# Antibody Recognition of a Bacterial CoA-Binding Protein: A Case Study in Side-Chain Choice

The target was a CoA-binding protein from a Spirochaetota bacterium, and the binder was an antibody Fv made of one heavy and one light variable domain.

Target sequence: MENLIRDYLIGKTFAVVGASRNPSKFGYQVFRNLLMRGKTVYPINPNIDEIDGIKVYKSIIEIPEVPFGAHFIVPPTVTEKVLEDVIKKGINYVWMQPGSESKRAIELCKNNGINVIYNRCILQIPV

Starting antibody, heavy and light chains: VH: EVQLQQSGAELVKPGASVKLSCTASGFTQPNAAMHWVKQRPEQGLEWIGRIFPSTGETKYDPKFQGKATITADTSSNTAYLQLSSLTSEDTAVYYCARGEGAMYWGQGTTLTVSS VL: DIVLTQSQKFMSTSVGDRVSVTCKASQNVEYDVAWYQQKPGQSPKALIYSTIFRASGVPDRFTGSGSGTDFTLTISNVQSEDLAEYFCQQSYSYPRTFGGGTKLEIK

Folding the sequences together gives this model.
């Protein structure tokens, strides 16, 4: 797990599924955390069009490149649905924040050769 | 360090058009919007519109529809504001602004419309 | 359009004082408020974004607070270089709008 986290954090480009404008929400805090790490961030939220001046995409498919990884801060049923887009897009790294994972979502990643991190909070890892 | 460098001051006649430029450097997010803002002493700050350079998608304040056209050239990291059918009401300082967490502003371009 | 009202057009204070600049939105803008400082002859400079976060290089004496419709920029231990005009801005909806500004004078 620690080698996988290190490999994830070396990546440069990330989708953030469940990004939020609300500073008290984990969706905002993870979005900001990845920005502070110097990453290019593609926030995903169907209900808003920008966060802190950064364009928000309605789906992973709409991102104009293939991100290195996808970070999830959504309910598990949403994670399972959006993983179909992760597979189609060709994203190889997934991090499910606590509360975003399910056994089915984790198995779907493993069965499709996607490196999956779960049961860990990125906010607890020093920048 | 992020920087926004704007084109120089313009003196133009009523009825003409002008194209102002803003070149970005040091920004880490290719998908950050470029905004244009007009400032006059008595009118304060007025948001004109923004473009997402990565897609070319624009939004405008309805007051500037037909007056302003915002474009971008991603190869040069430059956004443009074209103002048409100039009148004395277009005399102002024009700023570009772009986000890197907080919003960073260019130095401003003074446009004077005089007959 | 969302109207942002800064009820104080002018404020006067002294070095070392604590001052608060207020901004009221005509409708709920959640946390989507930024604060800018504009010194005479200069372009605006970001102080605060998303209501509470300081921009890079902004001293700790600048703090933001509020939510919904009522927002405040607080300057603690005011310094002579804080002579400027202060604007709030909302990014909740289009068009983006600014407050009318508050000019701070230092005695």
């Amino acid at each position: 797990m620690e080698n996988l986290i290190r490999d994830y954090l070396i990546g440069k480009t990330f989708a953030v599924v469940g990004a939020s404008r609300n500073p008290s929400k984990f969706g905002y805090q993870v979005f900001r955390n990845l920005l502070m790490r110097g990453k290019t961030v593609y926030p995903i939220n169907p209900n808003i069009d920008e966060i802190d001046g950064i364009k928000v995409y309605k789906s992973i498919i709409e991102i104009p490149e293939v991100p290195f990884g996808a970070h999830f801060i959504v309910p598990p049923t949403v994670t399972e649905k959006v993983l179909e887009d992760v597979i189609k897009k060709g994203i190889n790294y997934v991090w499910m924040q606590p509360g975003s994972e399910s056994k089915r979502a984790i198995e779907l990643c493993k069965n499709n050769g996607i490196n999956v991190i779960y049961n860990r909070c990125i906010l607890q890892i020093p920048v | 360090e992020v920087q926004l460098q704007q084109s120089g001051a313009e003196l133009v006649k009523p009825g003409a058009s002008v194209k102002l430029s803003c070149t970005a450097s040091g920004f880490t997010q290719p998908n950050a919007a470029m905004h244009w803002v007009k400032q006059r002493p008595e009118q304060g700050l007025e948001w004109i519109g923004r473009i997402f350079p990565s897609t070319g998608e624009t939004k405008y304040d309805p007051k500037f529809q037909g007056k302003a056209t915002i474009t971008a050239d991603t190869s040069s990291n430059t956004a443009y504001l074209q103002l048409s059918s100039l009148t004395s009401e277009d005399t102002a300082v024009y700023y570009c602004a772009r986000g890197e967490g907080a919003m960073y502003w260019g130095q401003g371009t003074t446009l004077t419309v005089s007959s | 359009d969302i109207v942002l009202t800064q009820s104080q057009k002018f404020m006067s204070t002294s070095v070392g004082d604590r001052v608060s600049v207020t901004c009221k939105a005509s409708q709920n803008v959640e946390y989507d408020v930024a604060w800018y400082q504009q010194k005479p002859g200069q372009s605006p400079k970001a102080l605060i974004y998303s209501t509470i976060f300081r921009a890079s290089g902004v001293p700790d004496r600048f703090t933001g607070s509020g939510s919904g419709t009522d927002f405040t920029l607080t300057i603690s231990n005011v310094q002579s270089e804080d002579l400027a005009e202060y604007f709030c801005q909302q990014s909740y909806s289009y068009p983006r709008t600014f407050g009318g500004g508050t000019k701070l004078e230092i005695k």

The structures and binding effects described here were all computed, and none was measured in the laboratory. Residues are numbered sequentially along each chain, not by an antibody numbering scheme.

The modelled site combined a helical face (Y28, F31, R32, L35, M36), a short strand (T40, V41) and the loops around them, chiefly R21 to P23 and E50 to K55. It offered a greasy patch at F31 and L35, acidic groups at E50 and D52, and basic ones at R21, R32 and K55.

In the starting model, heavy Q29 and N31 bonded to the target's strand region, while heavy F52, T55 and E57 gathered around K55. On the light chain, Y31 and F53 covered P23, D32 paired with R21, and R96 paired with E50. Each round below tested its mutations on the parent sequence, meaning the best design so far.

## Round 1: light R96Y

Light R96, in CDR-L3, formed a salt bridge with target E50. The mutation replaced its positive charge with a neutral aromatic ring. With R96Y, the binder likely ranked above the parent sequence, so the mutation was carried forward.

Y96 hydrogen-bonded to E50 and lay against it, and heavy R50 now formed a salt bridge with the same glutamate. A plausible reading is that tyrosine kept a polar link to E50 while leaving its charge to be met by heavy R50.

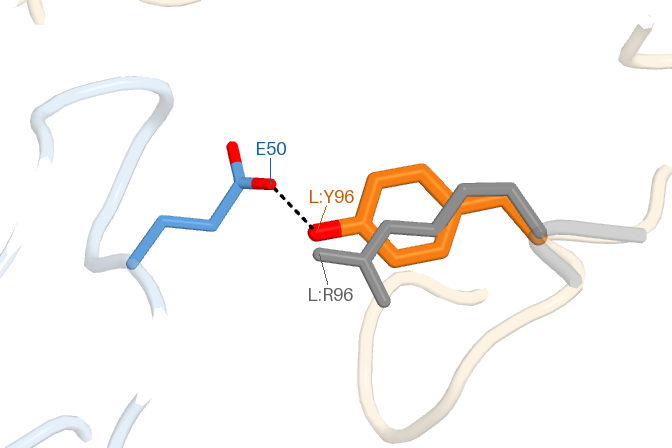
Close-up of light R96Y beside target E50, with the old side chain in gray, the new one in orange and the target in blue. The close-ups each come from a single predicted structure, whose polar contacts are dashed; a bond that most other predictions lack is treated as absent in the text.

## Round 2: heavy N31Y with light Y96R

Heavy N31, in CDR-H1, used its side chain to hydrogen-bond to the backbone of target V41, paired backbone to backbone with K55, and touched Y57. Light Y96 held E50 as described above; Y96R restored the starting arginine. With both mutations applied, binding to the target was presumably reduced by a wide margin, and the parent sequence stood.

Neither new side chain could be placed with confidence. The asparagine's bond to V41 may have been missed, but the pair was tested together, so the loss cannot be divided between them.

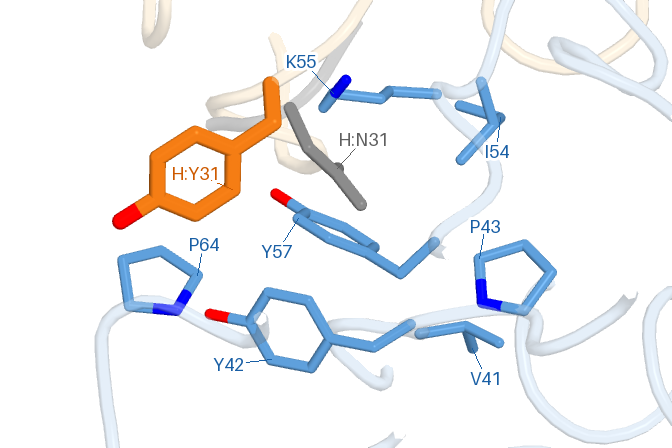
Close-up of heavy N31Y, with target residues V41, Y42, P43, I54, K55, Y57 and P64.

## Round 3: heavy E100I

Heavy E100, in CDR-H3, sat at the fringe of target D52 and I54. The mutation exchanged an acid for a branched hydrophobic residue. Adding E100I to the binder should have made binding weaker, and it was not kept.

I100 did find hydrophobic partners in L35 and I54, while light D32 lost its packing against R21. The contacts do not clearly explain the result: greasy contact was gained, yet the prediction fell.

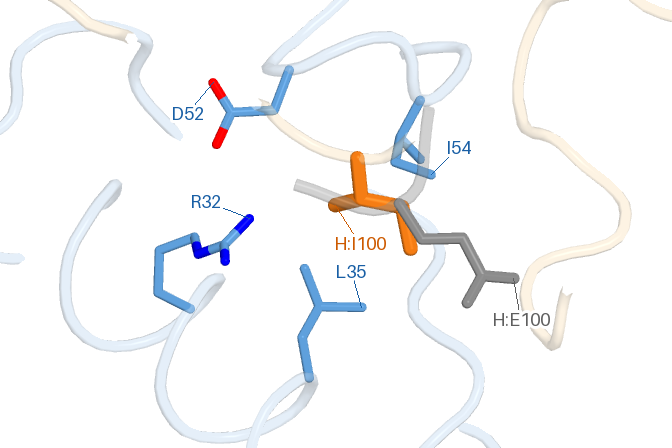
Close-up of heavy E100I, with target residues R32, L35, D52 and I54.

## Round 4: heavy F52Y

Heavy F52, in CDR-H2, lay across target E50 and K55. The mutation added a hydroxyl group to its ring. With F52Y, the binder likely ranked below the parent sequence, which was retained.

Y52 kept both neighbors and gained a hydrogen bond to E50. In the same model, however, heavy R50 lost its salt bridge with E50 and light Y96 no longer packed there. The new bond may have come at the expense of those existing contacts.

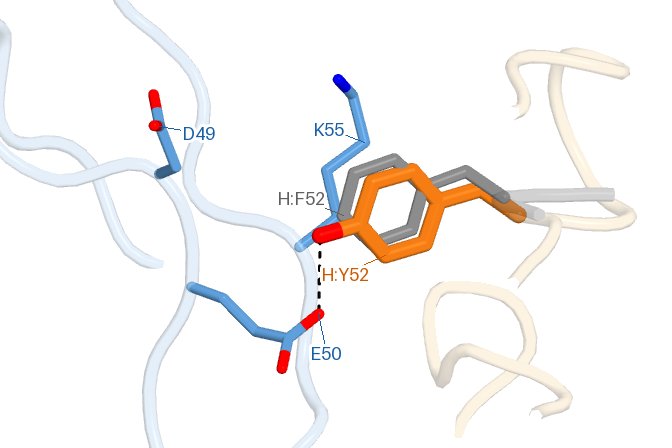
Close-up of heavy F52Y, with target residues D49, E50 and K55.

## Round 5: heavy A33H

Heavy A33, in CDR-H1, met target G53 through a backbone-to-backbone hydrogen bond. The mutation put a large polar ring in place of a methyl group. With A33H applied, binding to the target was presumably reduced, and the parent sequence stayed in place.

The backbone bond survived, and H33 also reached D49, E50 and K55, hydrogen-bonding to E50. Around it, heavy R50 switched its salt bridge from E50 to D49, and heavy F52 lost contact with E50. The added bulk probably disturbed an arrangement that had suited a small residue.

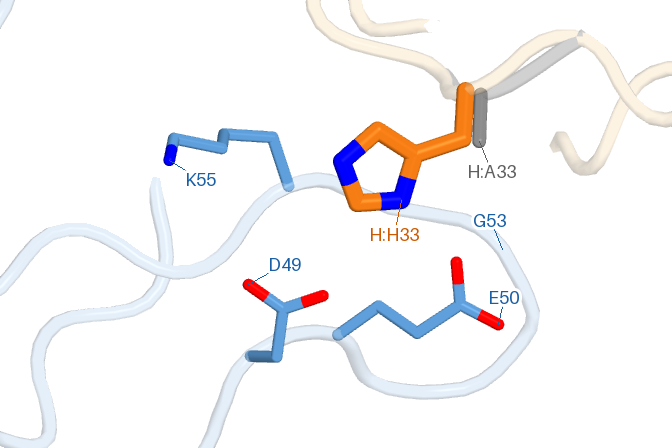
Close-up of heavy A33H, with target residues D49, E50, G53 and K55.

## Round 6: heavy G101A

Heavy G101, in CDR-H3, shared a backbone-to-backbone hydrogen bond with target D52. The mutation added a single methyl group. Adding G101A to the binder should have made binding much weaker, so glycine remained.

The bond to D52 was still present and no other contact change stood out. The contacts therefore leave this large predicted loss unexplained.

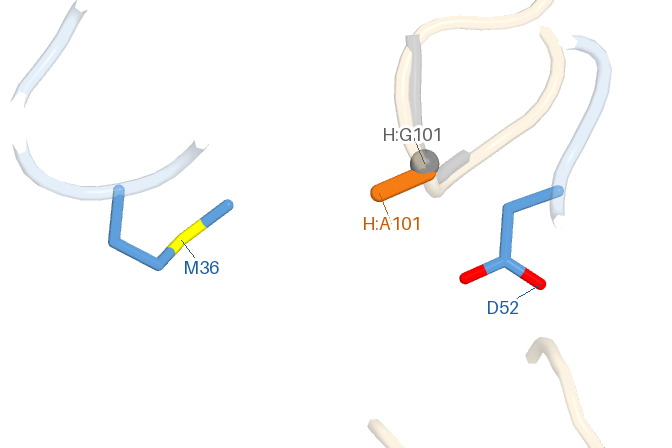
Close-up of heavy G101A, with target residues M36 and D52.

## Round 7: light Y94H

Light Y94, in CDR-L3, lay against target D49 and hydrogen-bonded to E50. The mutation traded its phenol for a smaller imidazole. With Y94H, the binder likely ranked below the parent sequence, and tyrosine was kept.

H94 preserved the bond to E50 but not the contact with D49. Elsewhere, heavy G101 lost its backbone bond to D52, and light Y96 lost its packing on E50. These wider losses may have mattered more than the exchange at position 94 itself.

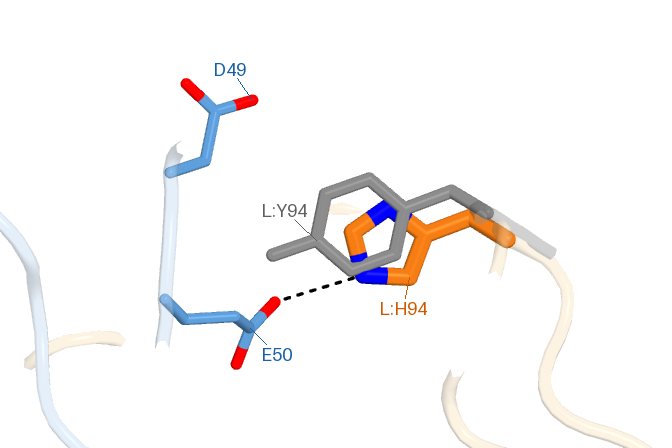
Close-up of light Y94H, with target residues D49 and E50.

## Round 8: heavy S54T

Heavy S54, in CDR-H2, was only marginally in contact with target K55 and Y57. The mutation added a methyl group and kept the hydroxyl. With S54T applied, binding to the target was presumably maintained, and with no clear gain the parent sequence was left unchanged.

T54 remained at the margin, near Y57 alone. A side chain with so little contact probably had little to contribute in either form.

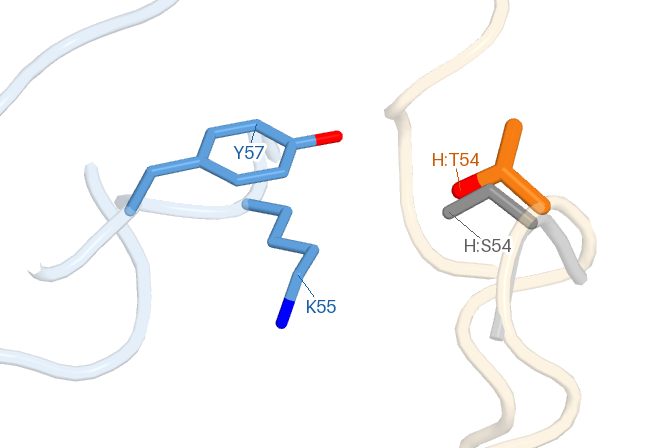
Close-up of heavy S54T, with target residues K55 and Y57.

## Round 9: heavy G99Q

Heavy G99, in CDR-H3, skirted target D52, G53 and I54. The mutation gave this position a long, polar, uncharged side chain. Adding G99Q to the binder should have made binding tighter, and glutamine entered the parent sequence.

Q99 settled against D52 and G53. The gain was predicted even though the model no longer showed the salt bridge between heavy R50 and E50, or some light-chain contacts with N22 and R21. Glutamine probably helped by covering a polar loop that glycine had left largely untouched.

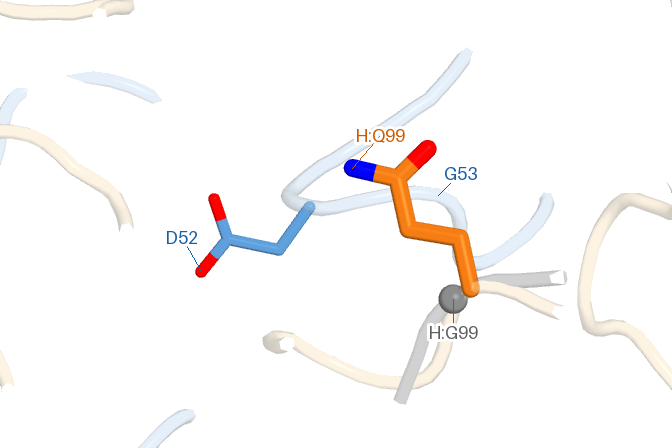
Close-up of heavy G99Q, with target residues D52 and G53.

## Round 10: heavy G101L

Heavy G101 still held target D52 through its backbone. This mutation placed a larger hydrophobic side chain there than the alanine of round 6, and did so beside Q99. With G101L, the binder likely ranked above the parent sequence, and leucine was carried forward.

The backbone bond persisted while L101 packed against F31, L35 and D52. Heavy N31 lost its bonds to V41 and K55, so the gain had a cost. Leucine probably benefited from hydrophobic contact with F31 and L35, which the alanine model did not show.

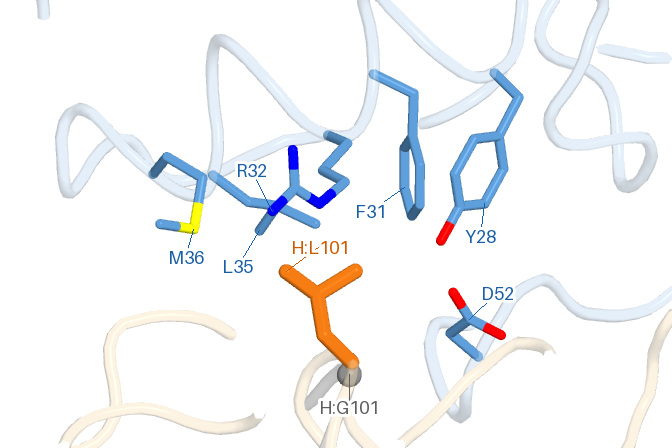
Close-up of heavy G101L, with target residues Y28, F31, R32, L35, M36 and D52.

## Round 11: light S50R with light Y94S

Light S50, in CDR-L2, hydrogen-bonded to target Y28 and D52, and light Y94 did so to E50. The first mutation introduced a long, positively charged side chain; the second removed an aromatic ring. With both applied, binding to the target was presumably enhanced, and both were carried forward.

R50 formed a salt bridge with D52, hydrogen-bonded to the backbone of R21, and packed on R21, P23 and Y28. S94 had no steady contact with the target. Opposite charges at light R50 and D52 offer a likely reason, but the two mutations' shares remain unresolved.

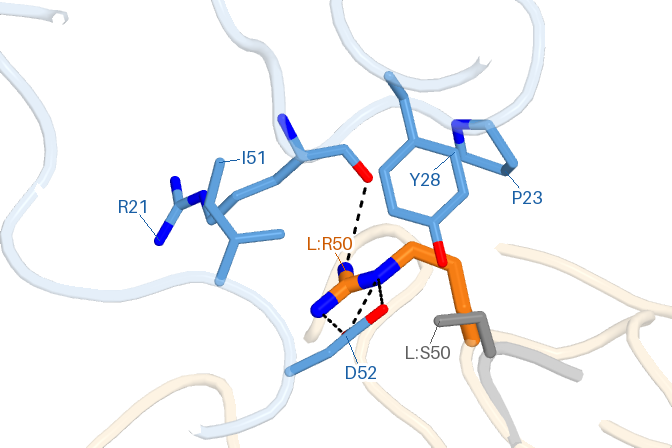
Close-up of light S50R, with target residues R21, P23, Y28, I51 and D52.

## Round 12: heavy F52Y with heavy Q99L

Heavy F52 now touched target E50, I54 and K55. Heavy Q99 lay on D52 and G53, and its side chain hydrogen-bonded to the backbone of G53. Tyrosine and leucine replaced them. Adding both mutations to the binder should have made binding far weaker, and neither was kept.

Y52 bonded to E50 and stayed on K55, but L99 only grazed D52, and heavy R50 lost its salt bridge with E50. Leucine's side chain cannot replace glutamine's hydrogen bond, which may explain part of the loss; the pair does not reveal how much.

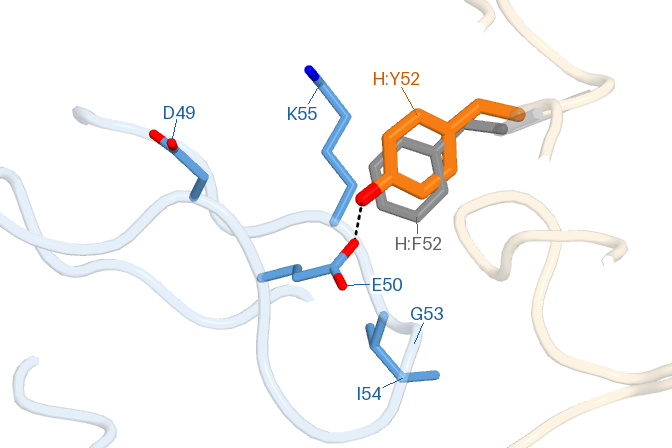
Close-up of heavy F52Y, with target residues D49, E50, G53, I54 and K55.

## Round 13: heavy F52L

The same F52, with its contacts to target E50, I54 and K55, was next changed to a smaller, non-aromatic hydrophobic residue. With F52L, the binder likely ranked alongside the parent sequence, which kept its phenylalanine.

L52 retained only K55, and both heavy K59 and light Y96 lost polar contacts with E50. Since the prediction held, a hydrophobic side chain on K55 may be the main need here, with no requirement for an aromatic ring.

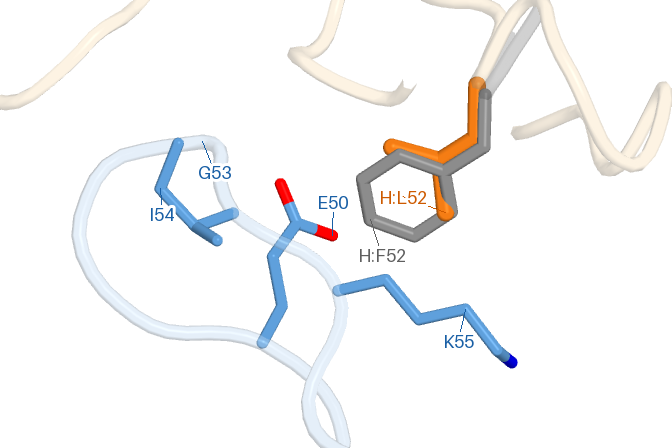
Close-up of heavy F52L, with target residues E50, G53, I54 and K55.

## Round 14: light R50Y

Light R50 joined target D52 by a salt bridge, hydrogen-bonded to the backbone of R21, and packed on R21, P23 and Y28. The mutation substituted a neutral aromatic residue. With R50Y applied, binding to the target was presumably reduced, and arginine stayed.

Y50 reproduced the bond to R21 and the packing, and touched D52, but it could not form the salt bridge. Losing the positive charge beside D52 is the likeliest reason for the decline.

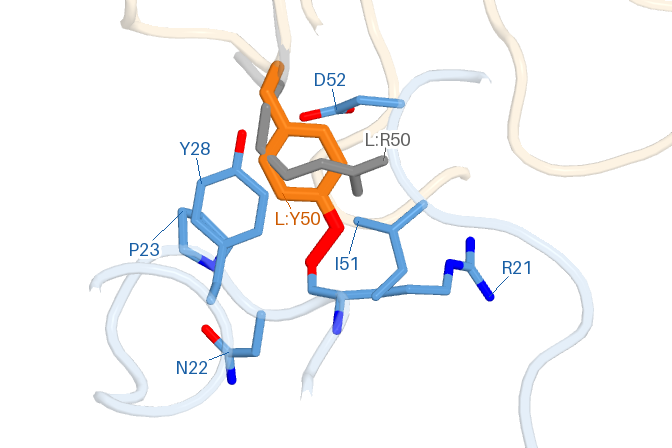
Close-up of light R50Y, with target residues R21, N22, P23, Y28, I51 and D52.

## Round 15: heavy N31P

By this stage heavy N31 had only peripheral contact with target G53, K55 and Y57. The mutation replaced its polar side chain with a rigid ring. Adding N31P to the binder should have made binding no different, and asparagine was retained.

P31 was likewise peripheral, near T40, V41, G53, I54 and K55. Neighboring heavy T28 and Q29 lost hydrogen bonds to the strand, yet the prediction did not move. Position 31 probably carried little of the interface by then.

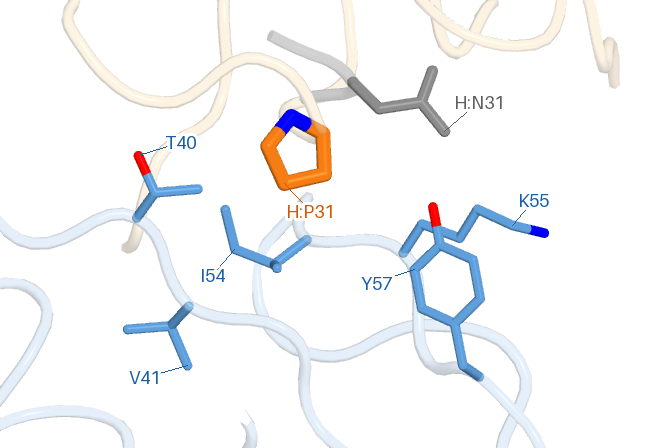
Close-up of heavy N31P, with target residues T40, V41, I54, K55 and Y57.

## The final design

The best design was the one reached in round 11. It carried heavy G99Q and G101L with light R96Y, S50R and Y94S, and was predicted to bind far better than the starting antibody.

Final antibody, heavy and light chains: VH: EVQLQQSGAELVKPGASVKLSCTASGFTQPNAAMHWVKQRPEQGLEWIGRIFPSTGETKYDPKFQGKATITADTSSNTAYLQLSSLTSEDTAVYYCARQELAMYWGQGTTLTVSS VL: DIVLTQSQKFMSTSVGDRVSVTCKASQNVEYDVAWYQQKPGQSPKALIYRTIFRASGVPDRFTGSGSGTDFTLTISNVQSEDLAEYFCQQSYSSPYTFGGGTKLEIK

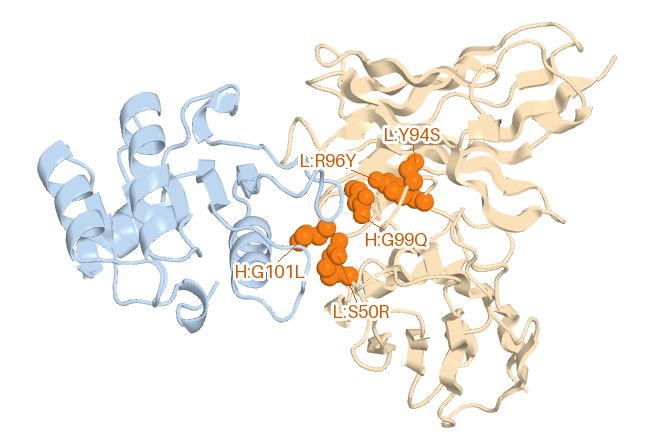
The whole final complex, with the target in pale blue, the binder in pale orange, and the side chains that differ from the start as orange spheres.

## What this target wants from a binder

The predictions favored a heavy-chain CDR-H3 that met the center of the site with two different side chains. At position 101, leucine suited the greasy surface of target F31 and L35. Alanine fared badly there, though it was tested before Q99 was present. At position 99, glutamine suited the polar loop at D52 and G53; leucine appeared only in a losing pair, so its own effect is unknown.

Target D52 favored a positive partner. Light R50 supplied it, and tyrosine at that position was predicted to be worse despite similar packing. Target E50 was better served by light Y96 than by arginine, with heavy R50 and K59 supplying positive charge in the final model.

Heavy position 52 favored a plain hydrophobic residue over K55: phenylalanine and leucine were predicted to be equivalent, while tyrosine lost ground alone and in a pair. Heavy position 33 favored a small residue, and heavy E100 was better left alone than changed to isoleucine, for reasons the contacts do not show.

Some positions asked for less. Heavy S54T and N31P were predicted to be neutral, whereas N31Y was never tested alone. Light position 94 remains uncertain, since histidine was unfavorable by itself and serine was seen only alongside S50R. The broader caution is that a new contact did not guarantee a better prediction: E100I, F52Y and A33H all gained contacts and still fell behind.